# Fitting a nanobody to ribosomal protein bS6

An exposed β-sheet poses an awkward chemical problem: greasy and charged side chains lie side by side, and covering one kind can take water away from the other. Here the sheet and its adjoining loops belong to small ribosomal subunit protein bS6 from Bacillales, and the binder is a nanobody. Every structure and outcome below is computed, with nothing measured.

Target sequence: MHKYELMYIVRPELDEEKLNANREKVQDVITQNEGETVELKHFGKRRLAYEINDNREGIYTVITFNGVEATVNELDRLIKLNDDVVRHMVINIDDKK

Starting nanobody: EVQLVESGGGVVQPGGSLRLSCAASGFTIRTSIMSWVRQAPGKGPEWVSSIIGIAGYILYADSVKGRFTISRDNSKNTLYLQMNSLRPEDTALYYCAKEAQSDSEWYEYSSQGTLVTVSS

A model of the two together, with the target as the first chain:
């Protein structure tokens, strides 16, 4: 059992319903493969209280989870098949302070 | 009480370097999404760079890639921006911010800003 951090980026045109569906699917893979989500953080396009020139492309989700090698392998496989995800990274953070 | 206190601004010639610091208290930057933002005279705010989460994933605006380096020292709860090869168009008020997870706000907390002027 190790601690991991997943970061993934989806196409910016996805609506909130599809964003949430993607987040639920990722968390389901974690729990179904001997893992446990610790925390989910996201940011992305926002309707503004004030304007900012932000040129980041896509909507970012960051998930901290506990898991095993099987958890990471299945996450990687599922995400690679998802046409909405443009980039992802999973990092073992056991040694990060 | 949450505070973000930045320093390191000043006047520098084109091609010069400056290093900005942003000391945070009241929350931990290690688990946060931290950003540098700048606002040039007469313009709106422009996102510059972010460092994300425990893994420290880093993003840059295209206008600063290769010239600016974001970093942090989690033991000092301090965010940094090393600015190299500065150009007159980099002239702006620079501030650090903790990003919000909200439809209503870009940043949950932000510093007051430090002025960077690049002119010969």
């Amino acid at each position: 059992m190790h601690k991991y951090e997943l970061m993934y980026i989806v196409r910016p045109e996805l609506d909130e319903e599809k964003l949430n569906a993607n987040r639920e699917k990722v968390q389901d893979v974690i729990t179904q493969n001997e893992g446990e989500t610790v925390e989910l953080k996201h940011f992305g396009k926002r309707r503004l209280a004030y304007e900012i020139n932000d040129n980041r492309e896509g909507i970012y989700t960051v998930i901290t989870f506990n898991g095993v090698e099987a958890t990471v392998n299945e996450l990687d496989r599922l995400i690679k098949l998802n046409d909405d995800v443009v980039r992802h990274m999973v990092i073992n953070i056991d040694d990060k302070k | 009480e949450v505070q973000l206190v930045e320093s390191g601004g000043g006047v520098v010639q084109p091609g010069g370097s400056l290093r900005l610091s942003c000391a945070a208290s009241g929350f931990t930057i290690r688990t946060s999404i931290m950003s540098w933002v700048r606002q040039a005279p007469g313009k709106g705010p422009e996102w510059v760079s972010s460092i994300i989460g425990i893994a420290g994933y880093i993003l840059y605006a295209d206008s600063v890639k290769g010239r600016f380096t974001i970093s942090r020292d989690n033991s000092k709860n301090t965010l940094y921006l090393q600015m190299n090869s500065l150009r007159p168009e980099d002239t702006a008020l620079y501030y650090c911010a903790k990003e919000a997870q909200s439809d209503s706000e870009w940043y949950e907390y932000s510093s007051q800003g430090t002025l960077v002027t690049v002119s010969s």

Numbering is sequential along each chain, without an antibody scheme. Each step modifies the working design, meaning the best so far, and is compared with it.

## Step 1: p.Ser50Tyr

With p.Ser50Tyr, the modelled interface is essentially unchanged, so serine stays. Just ahead of CDR2, binder Ser50 only grazes target Arg56. Tyrosine finds no steady partner, and the pose shifts, losing framework contacts with target Ile52 and Asn53.

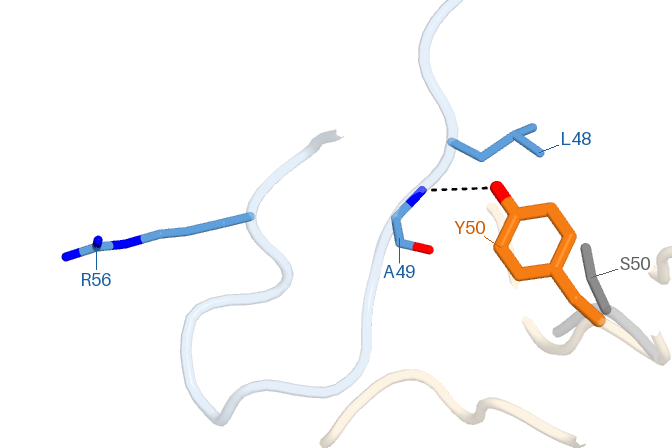
Binder p.Ser50Tyr, with the old side chain gray, the new one orange, and target Leu48, Ala49 and Arg56 blue. Here and below, any dashes link polar atoms that lie close in one sampled model; a bond that most other predictions lack is treated as absent in the text.

## Step 2: p.Tyr57Phe + p.Ala100Ser

The pair p.Tyr57Phe + p.Ala100Ser scores above the start and becomes the working design. In CDR2, Phe57 gives up tyrosine's hydrogen bond to target Arg87, keeps target Met7 and Met89, and adds Glu5, Leu6 and Ile91. Without a hydroxyl to satisfy, the ring may settle better on this largely nonpolar patch. In CDR3, Ser100 loses a backbone hydrogen bond to target Arg46. Neither substitution is tested alone.

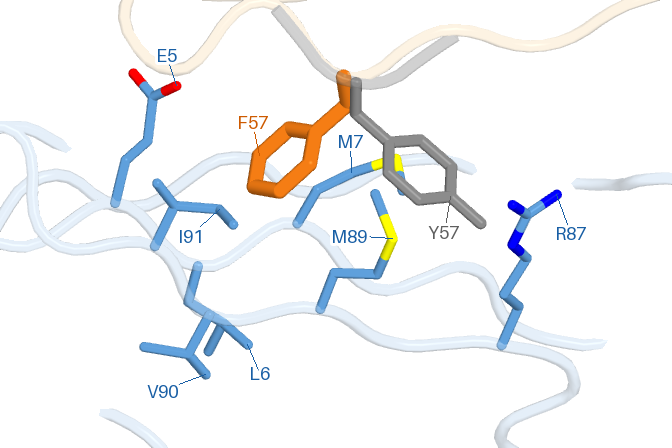
Binder p.Tyr57Phe with target Glu5, Met7, Arg87, Met89 and Ile91.

## Step 3: p.Ile54Ala + p.Trp106Pro

The modelled interface deteriorates with p.Ile54Ala + p.Trp106Pro, and both are dropped. Binder Ala54 keeps the backbone hydrogen bond to target Glu5 but no longer reaches target Ile93 and Lys96. Binder Trp106 makes little contact beforehand, though proline could reshape CDR3, and the pose does shift. Either substitution may be responsible.

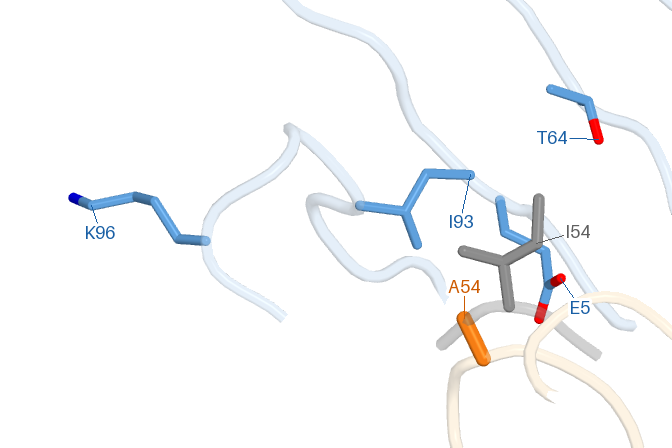
Binder p.Ile54Ala with target Glu5, Ile93 and Lys96.

## Step 4: p.Phe57Met

Alone, p.Phe57Met scores about level, and Phe57 stays. Methionine covers the same target residues except Leu6, suggesting that a large, flexible hydrophobe can stand in for the ring.

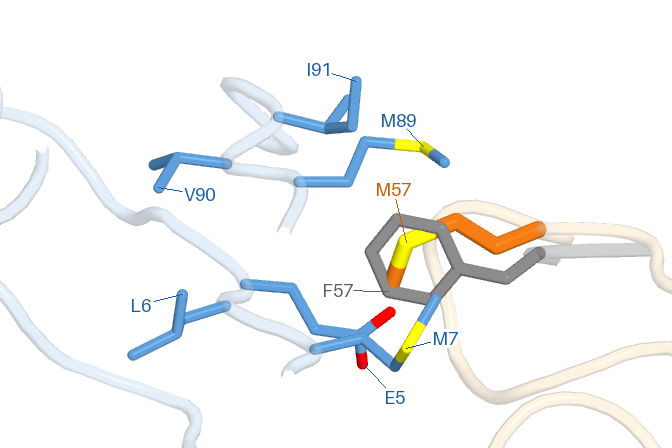
Binder p.Phe57Met with target Leu6, Met7, Met89 and Ile91.

## Step 5: p.Ile33Phe

The substitution p.Ile33Phe improves the modelled interface and is carried forward. This CDR1 position rests against target Phe43 and Tyr60 both before and after. A broad aromatic side chain probably fits those rings better than branched isoleucine. Binder Trp106 also settles against target Arg46.

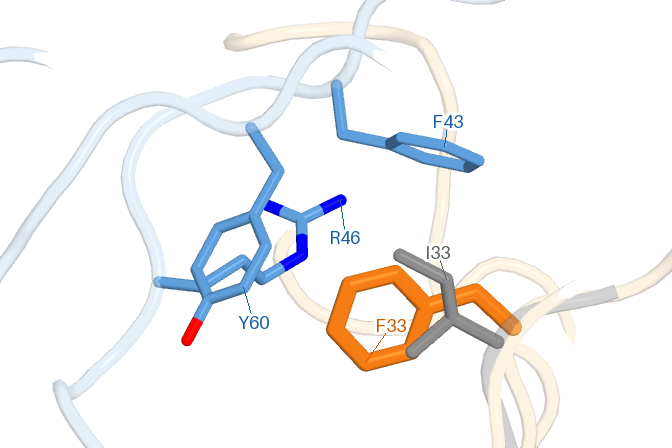
Binder p.Ile33Phe with target Phe43, Arg46 and Tyr60.

## Step 6: p.Phe57Lys + p.Trp106Asp

Together, p.Phe57Lys + p.Trp106Asp score far below the working design and are discarded. Lysine still lies along target Met7 and Met89, but loses the ring's other contacts and brings positive charge near target Arg87. Binder Asp106 only brushes target Arg46, where tryptophan had packed. Repulsion and lost packing plausibly both contribute as the pose moves.

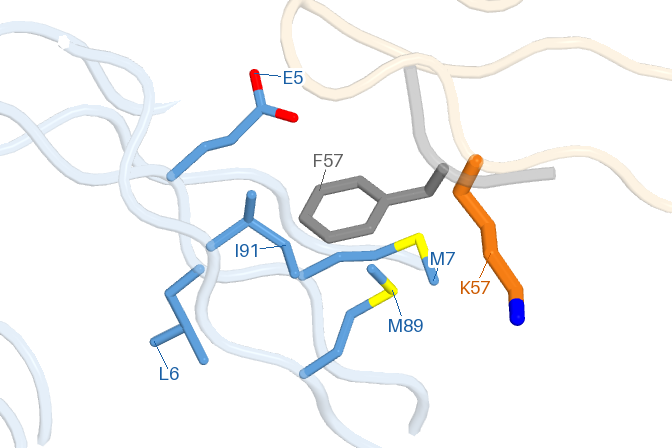
Binder p.Phe57Lys with target Met7, Met89 and Ile91.

## Step 7: p.Phe33Val + p.Phe57Val

Under p.Phe33Val + p.Phe57Val the modelled interface deteriorates, so both rings remain. Binder Val33 loses target Tyr60, while binder Val57 holds only target Met7 and Met89. Valine is hydrophobic, but apparently too short to span these patches.

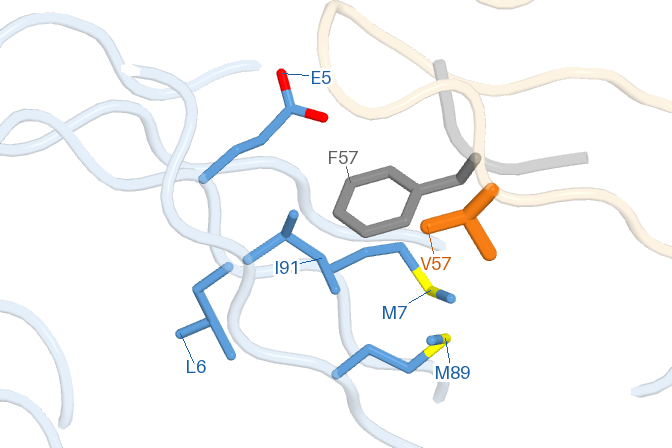
Binder p.Phe57Val with target Glu5, Met7, Met89 and Ile91.

## Step 8: p.Ile54Asp

The p.Ile54Asp variant scores below the working design and is set aside. Contacts with target Glu5 and Ile93 persist, but the pose shifts and binder Gln101 leaves target Lys41. A likely cost is placing a carboxylate between an acidic neighbour and a nonpolar one.

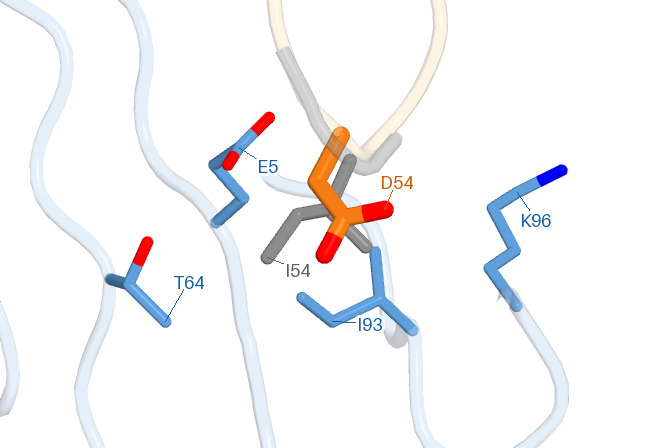
Binder p.Ile54Asp with target Glu5, Ile93 and Lys96.

## Step 9: p.Ile52Val + p.Gly53Asn + p.Asp103Tyr

The modelled interface improves with p.Ile52Val + p.Gly53Asn + p.Asp103Tyr, and all three enter the working design. Binder position 52 moves from target Tyr60 to Met7. Where glycine hardly reached the target, binder Asn53 hydrogen-bonds to target Glu5 and Lys41 and leans on Val62. An amide can both donate and accept, which suits these oppositely charged partners.

In CDR3, Asp103 only skimmed target Gly44 and Lys45. Tyrosine hydrogen-bonds to Arg23 in the target helix, packs against target His42, Arg46 and Ile59, and pairs backbones with Arg46. The gain cannot be assigned to any one substitution.

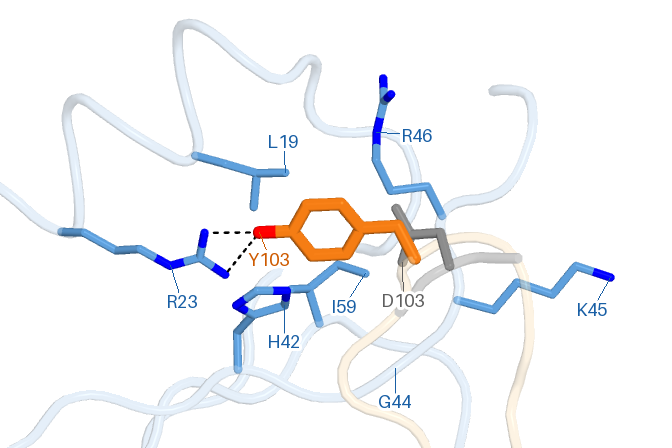
Binder p.Asp103Tyr with target Arg23, His42, Arg46 and Ile59.

## Step 10: p.Ile54Tyr + p.Ser100Val + p.Gln101Ser

Combining p.Ile54Tyr + p.Ser100Val + p.Gln101Ser scores below the working design, so none is kept. Binder Tyr54 adds contacts with the target's terminal Lys96 and Lys97, and binder position 100 remains marginal. Shortening binder Gln101 loses target Lys41 and His42, while binder Tyr103 loses its hydrogen bonds and target Ile59. The CDR3 losses seem to outweigh the added contact.

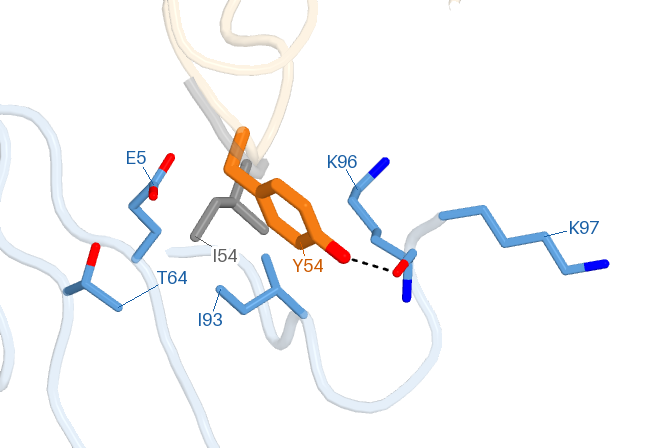
Binder p.Ile54Tyr with target Ile93, Lys96 and Lys97.

## Step 11: p.Asn53Gly + p.Ile54Ala + p.Phe57Glu

With p.Asn53Gly + p.Ile54Ala + p.Phe57Glu, the modelled interface deteriorates sharply and the working design stands. Glycine removes the amide's hydrogen bonds, alanine loses target Ile93, and glutamate covers less of the sheet. Its new salt bridge to target Arg87 apparently cannot make up for these losses.

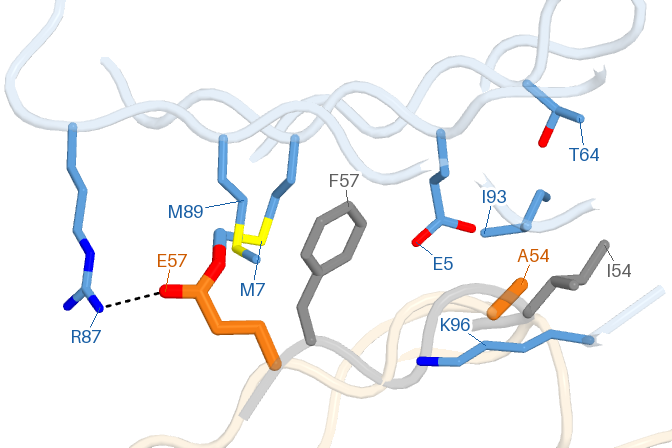
Binder p.Ile54Ala + p.Phe57Glu with target Met7, Arg87, Met89 and Ile93.

## Step 12: p.Ala55Glu

By itself, p.Ala55Glu scores far below the working design and is rejected. Binder Ala55 sits against target Glu5 and Ile91, its backbone hydrogen-bonded to Glu5. The variant cannot be placed reliably, so crowding and charge repulsion are only inferences from the earlier pose.

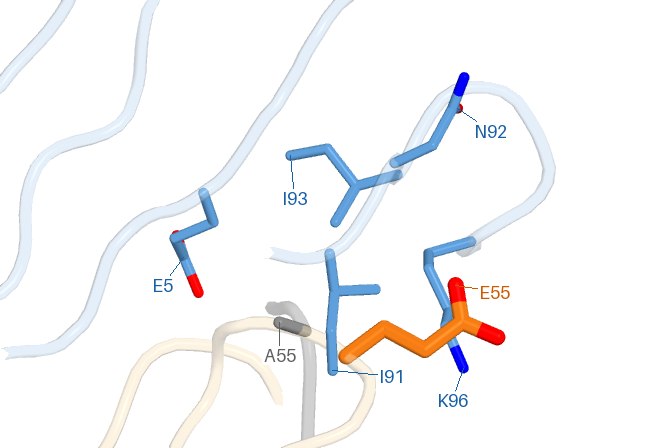
Binder p.Ala55Glu laid onto the earlier pose, with target Glu5, Ile91 and Ile93.

## Step 13: p.Asn53Gly + p.Phe57Tyr

After p.Asn53Gly + p.Phe57Tyr, the modelled interface deteriorates severely, and neither is retained. Glycine again forfeits the bonds to target Glu5 and Lys41. Tyrosine regains target Arg87 but loses Glu5, Leu6 and Ile91. Both are starting residues, so this supports the importance of the CDR2 substitutions without separating them.

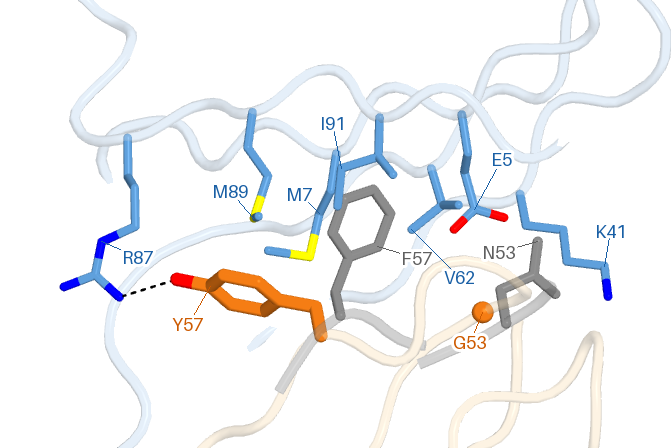
Binder p.Asn53Gly + p.Phe57Tyr with target Glu5, Met7, Lys41 and Arg87.

## Step 14: p.Leu59Val

The modelled interface holds steady with p.Leu59Val, and leucine stays. Just beyond CDR2, it packs against target Met7, Tyr60 and Arg87, which valine scarcely reaches. Binder Tyr103 also loses contacts, while Trp47 gains one. The contacts do not explain the tie.

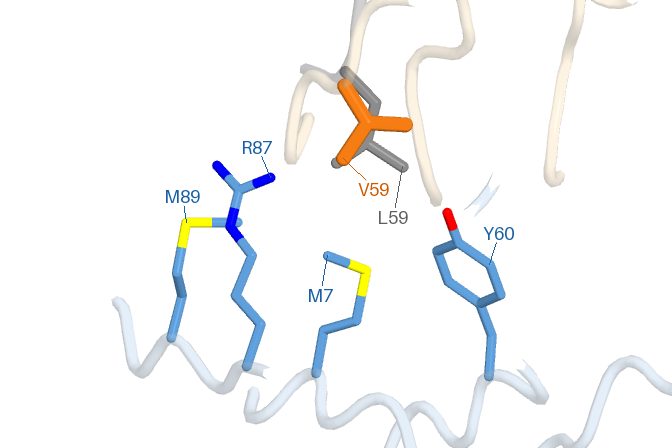
Binder p.Leu59Val with target Met7, Tyr60 and Arg87.

## Step 15: p.Tyr107Phe

The p.Tyr107Phe variant scores on a par with the working design and is not adopted. Removing this CDR3 hydroxyl ends a hydrogen bond to target Arg56, which seems to contribute little, perhaps because water can replace it.

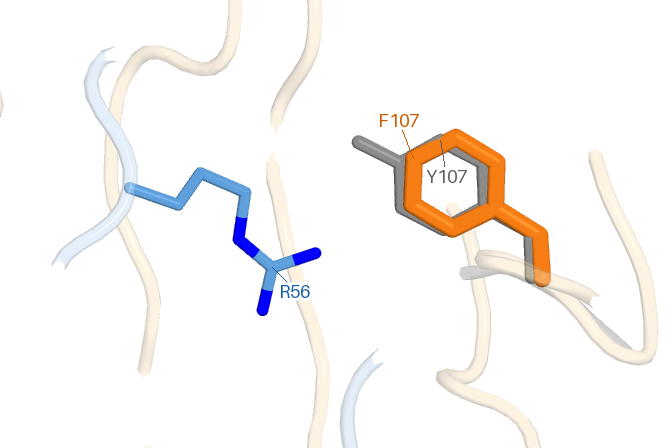
Binder p.Tyr107Phe with target Arg56.

## Step 16: p.Glu99Asp + p.Tyr103Trp + p.Tyr107Phe

The set p.Glu99Asp + p.Tyr103Trp + p.Tyr107Phe scores below the working design and is dropped. The shorter acid switches its salt bridge from target Arg56 to Arg46, and binder Phe107 meets target Tyr50 in a shifted pose. Binder Trp103 lies against target Leu19, Arg23, His42 and Gly44 but lacks tyrosine's hydrogen bonds. Since p.Tyr107Phe alone is neutral, the other two are the likelier causes.

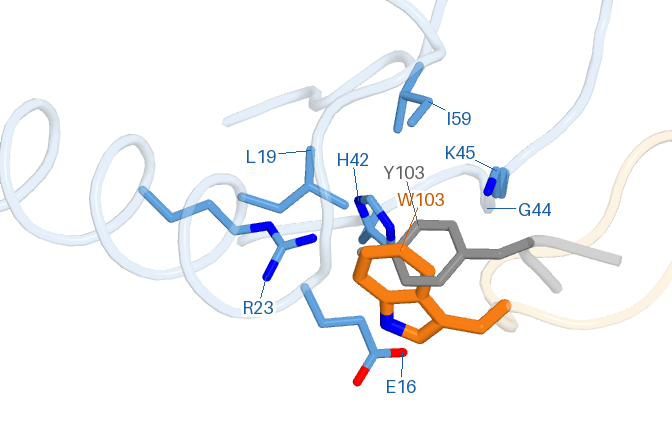
Binder p.Tyr103Trp with target Leu19, Arg23, His42 and Gly44.

## The resulting design

The best design is that of step 9, which scores far above the start and has a confidently predicted interface. It carries p.Ile33Phe + p.Ile52Val + p.Gly53Asn + p.Tyr57Phe + p.Ala100Ser + p.Asp103Tyr.

Final sequence: EVQLVESGGGVVQPGGSLRLSCAASGFTIRTSFMSWVRQAPGKGPEWVSSIVNIAGFILYADSVKGRFTISRDNSKNTLYLQMNSLRPEDTALYYCAKESQSYSEWYEYSSQGTLVTVSS

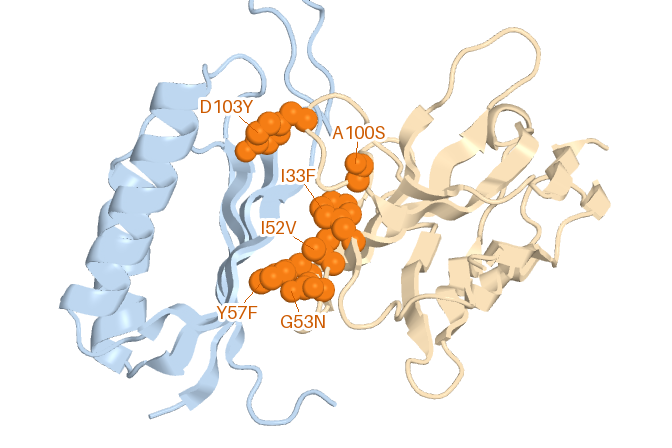
The final complex, with the target pale blue, the binder pale orange and side chains that differ from the start as orange spheres.

## What this target wants

The predictions favor large nonpolar side chains on the sheet: phenylalanine at binder position 33 against target Phe43 and Tyr60, and phenylalanine or methionine at 57 over target Met7, Met89 and Ile91. Around target Glu5, they favor an uncharged CDR2 with Asn53, Ile54 and a small Ala55. In CDR3, they favor Glu99 for target Arg56, Gln101 along the sheet and Tyr103 reaching target Arg23. Support for these three, and for binder Asn53, comes only from combined substitutions.

Binder positions 50, 59 and 107 tolerate the replacements tried. The predictions argue against acids at 54 or 55 and, on evidence from combinations, against valine at 33 or a short, charged or hydroxyl-bearing side chain at 57.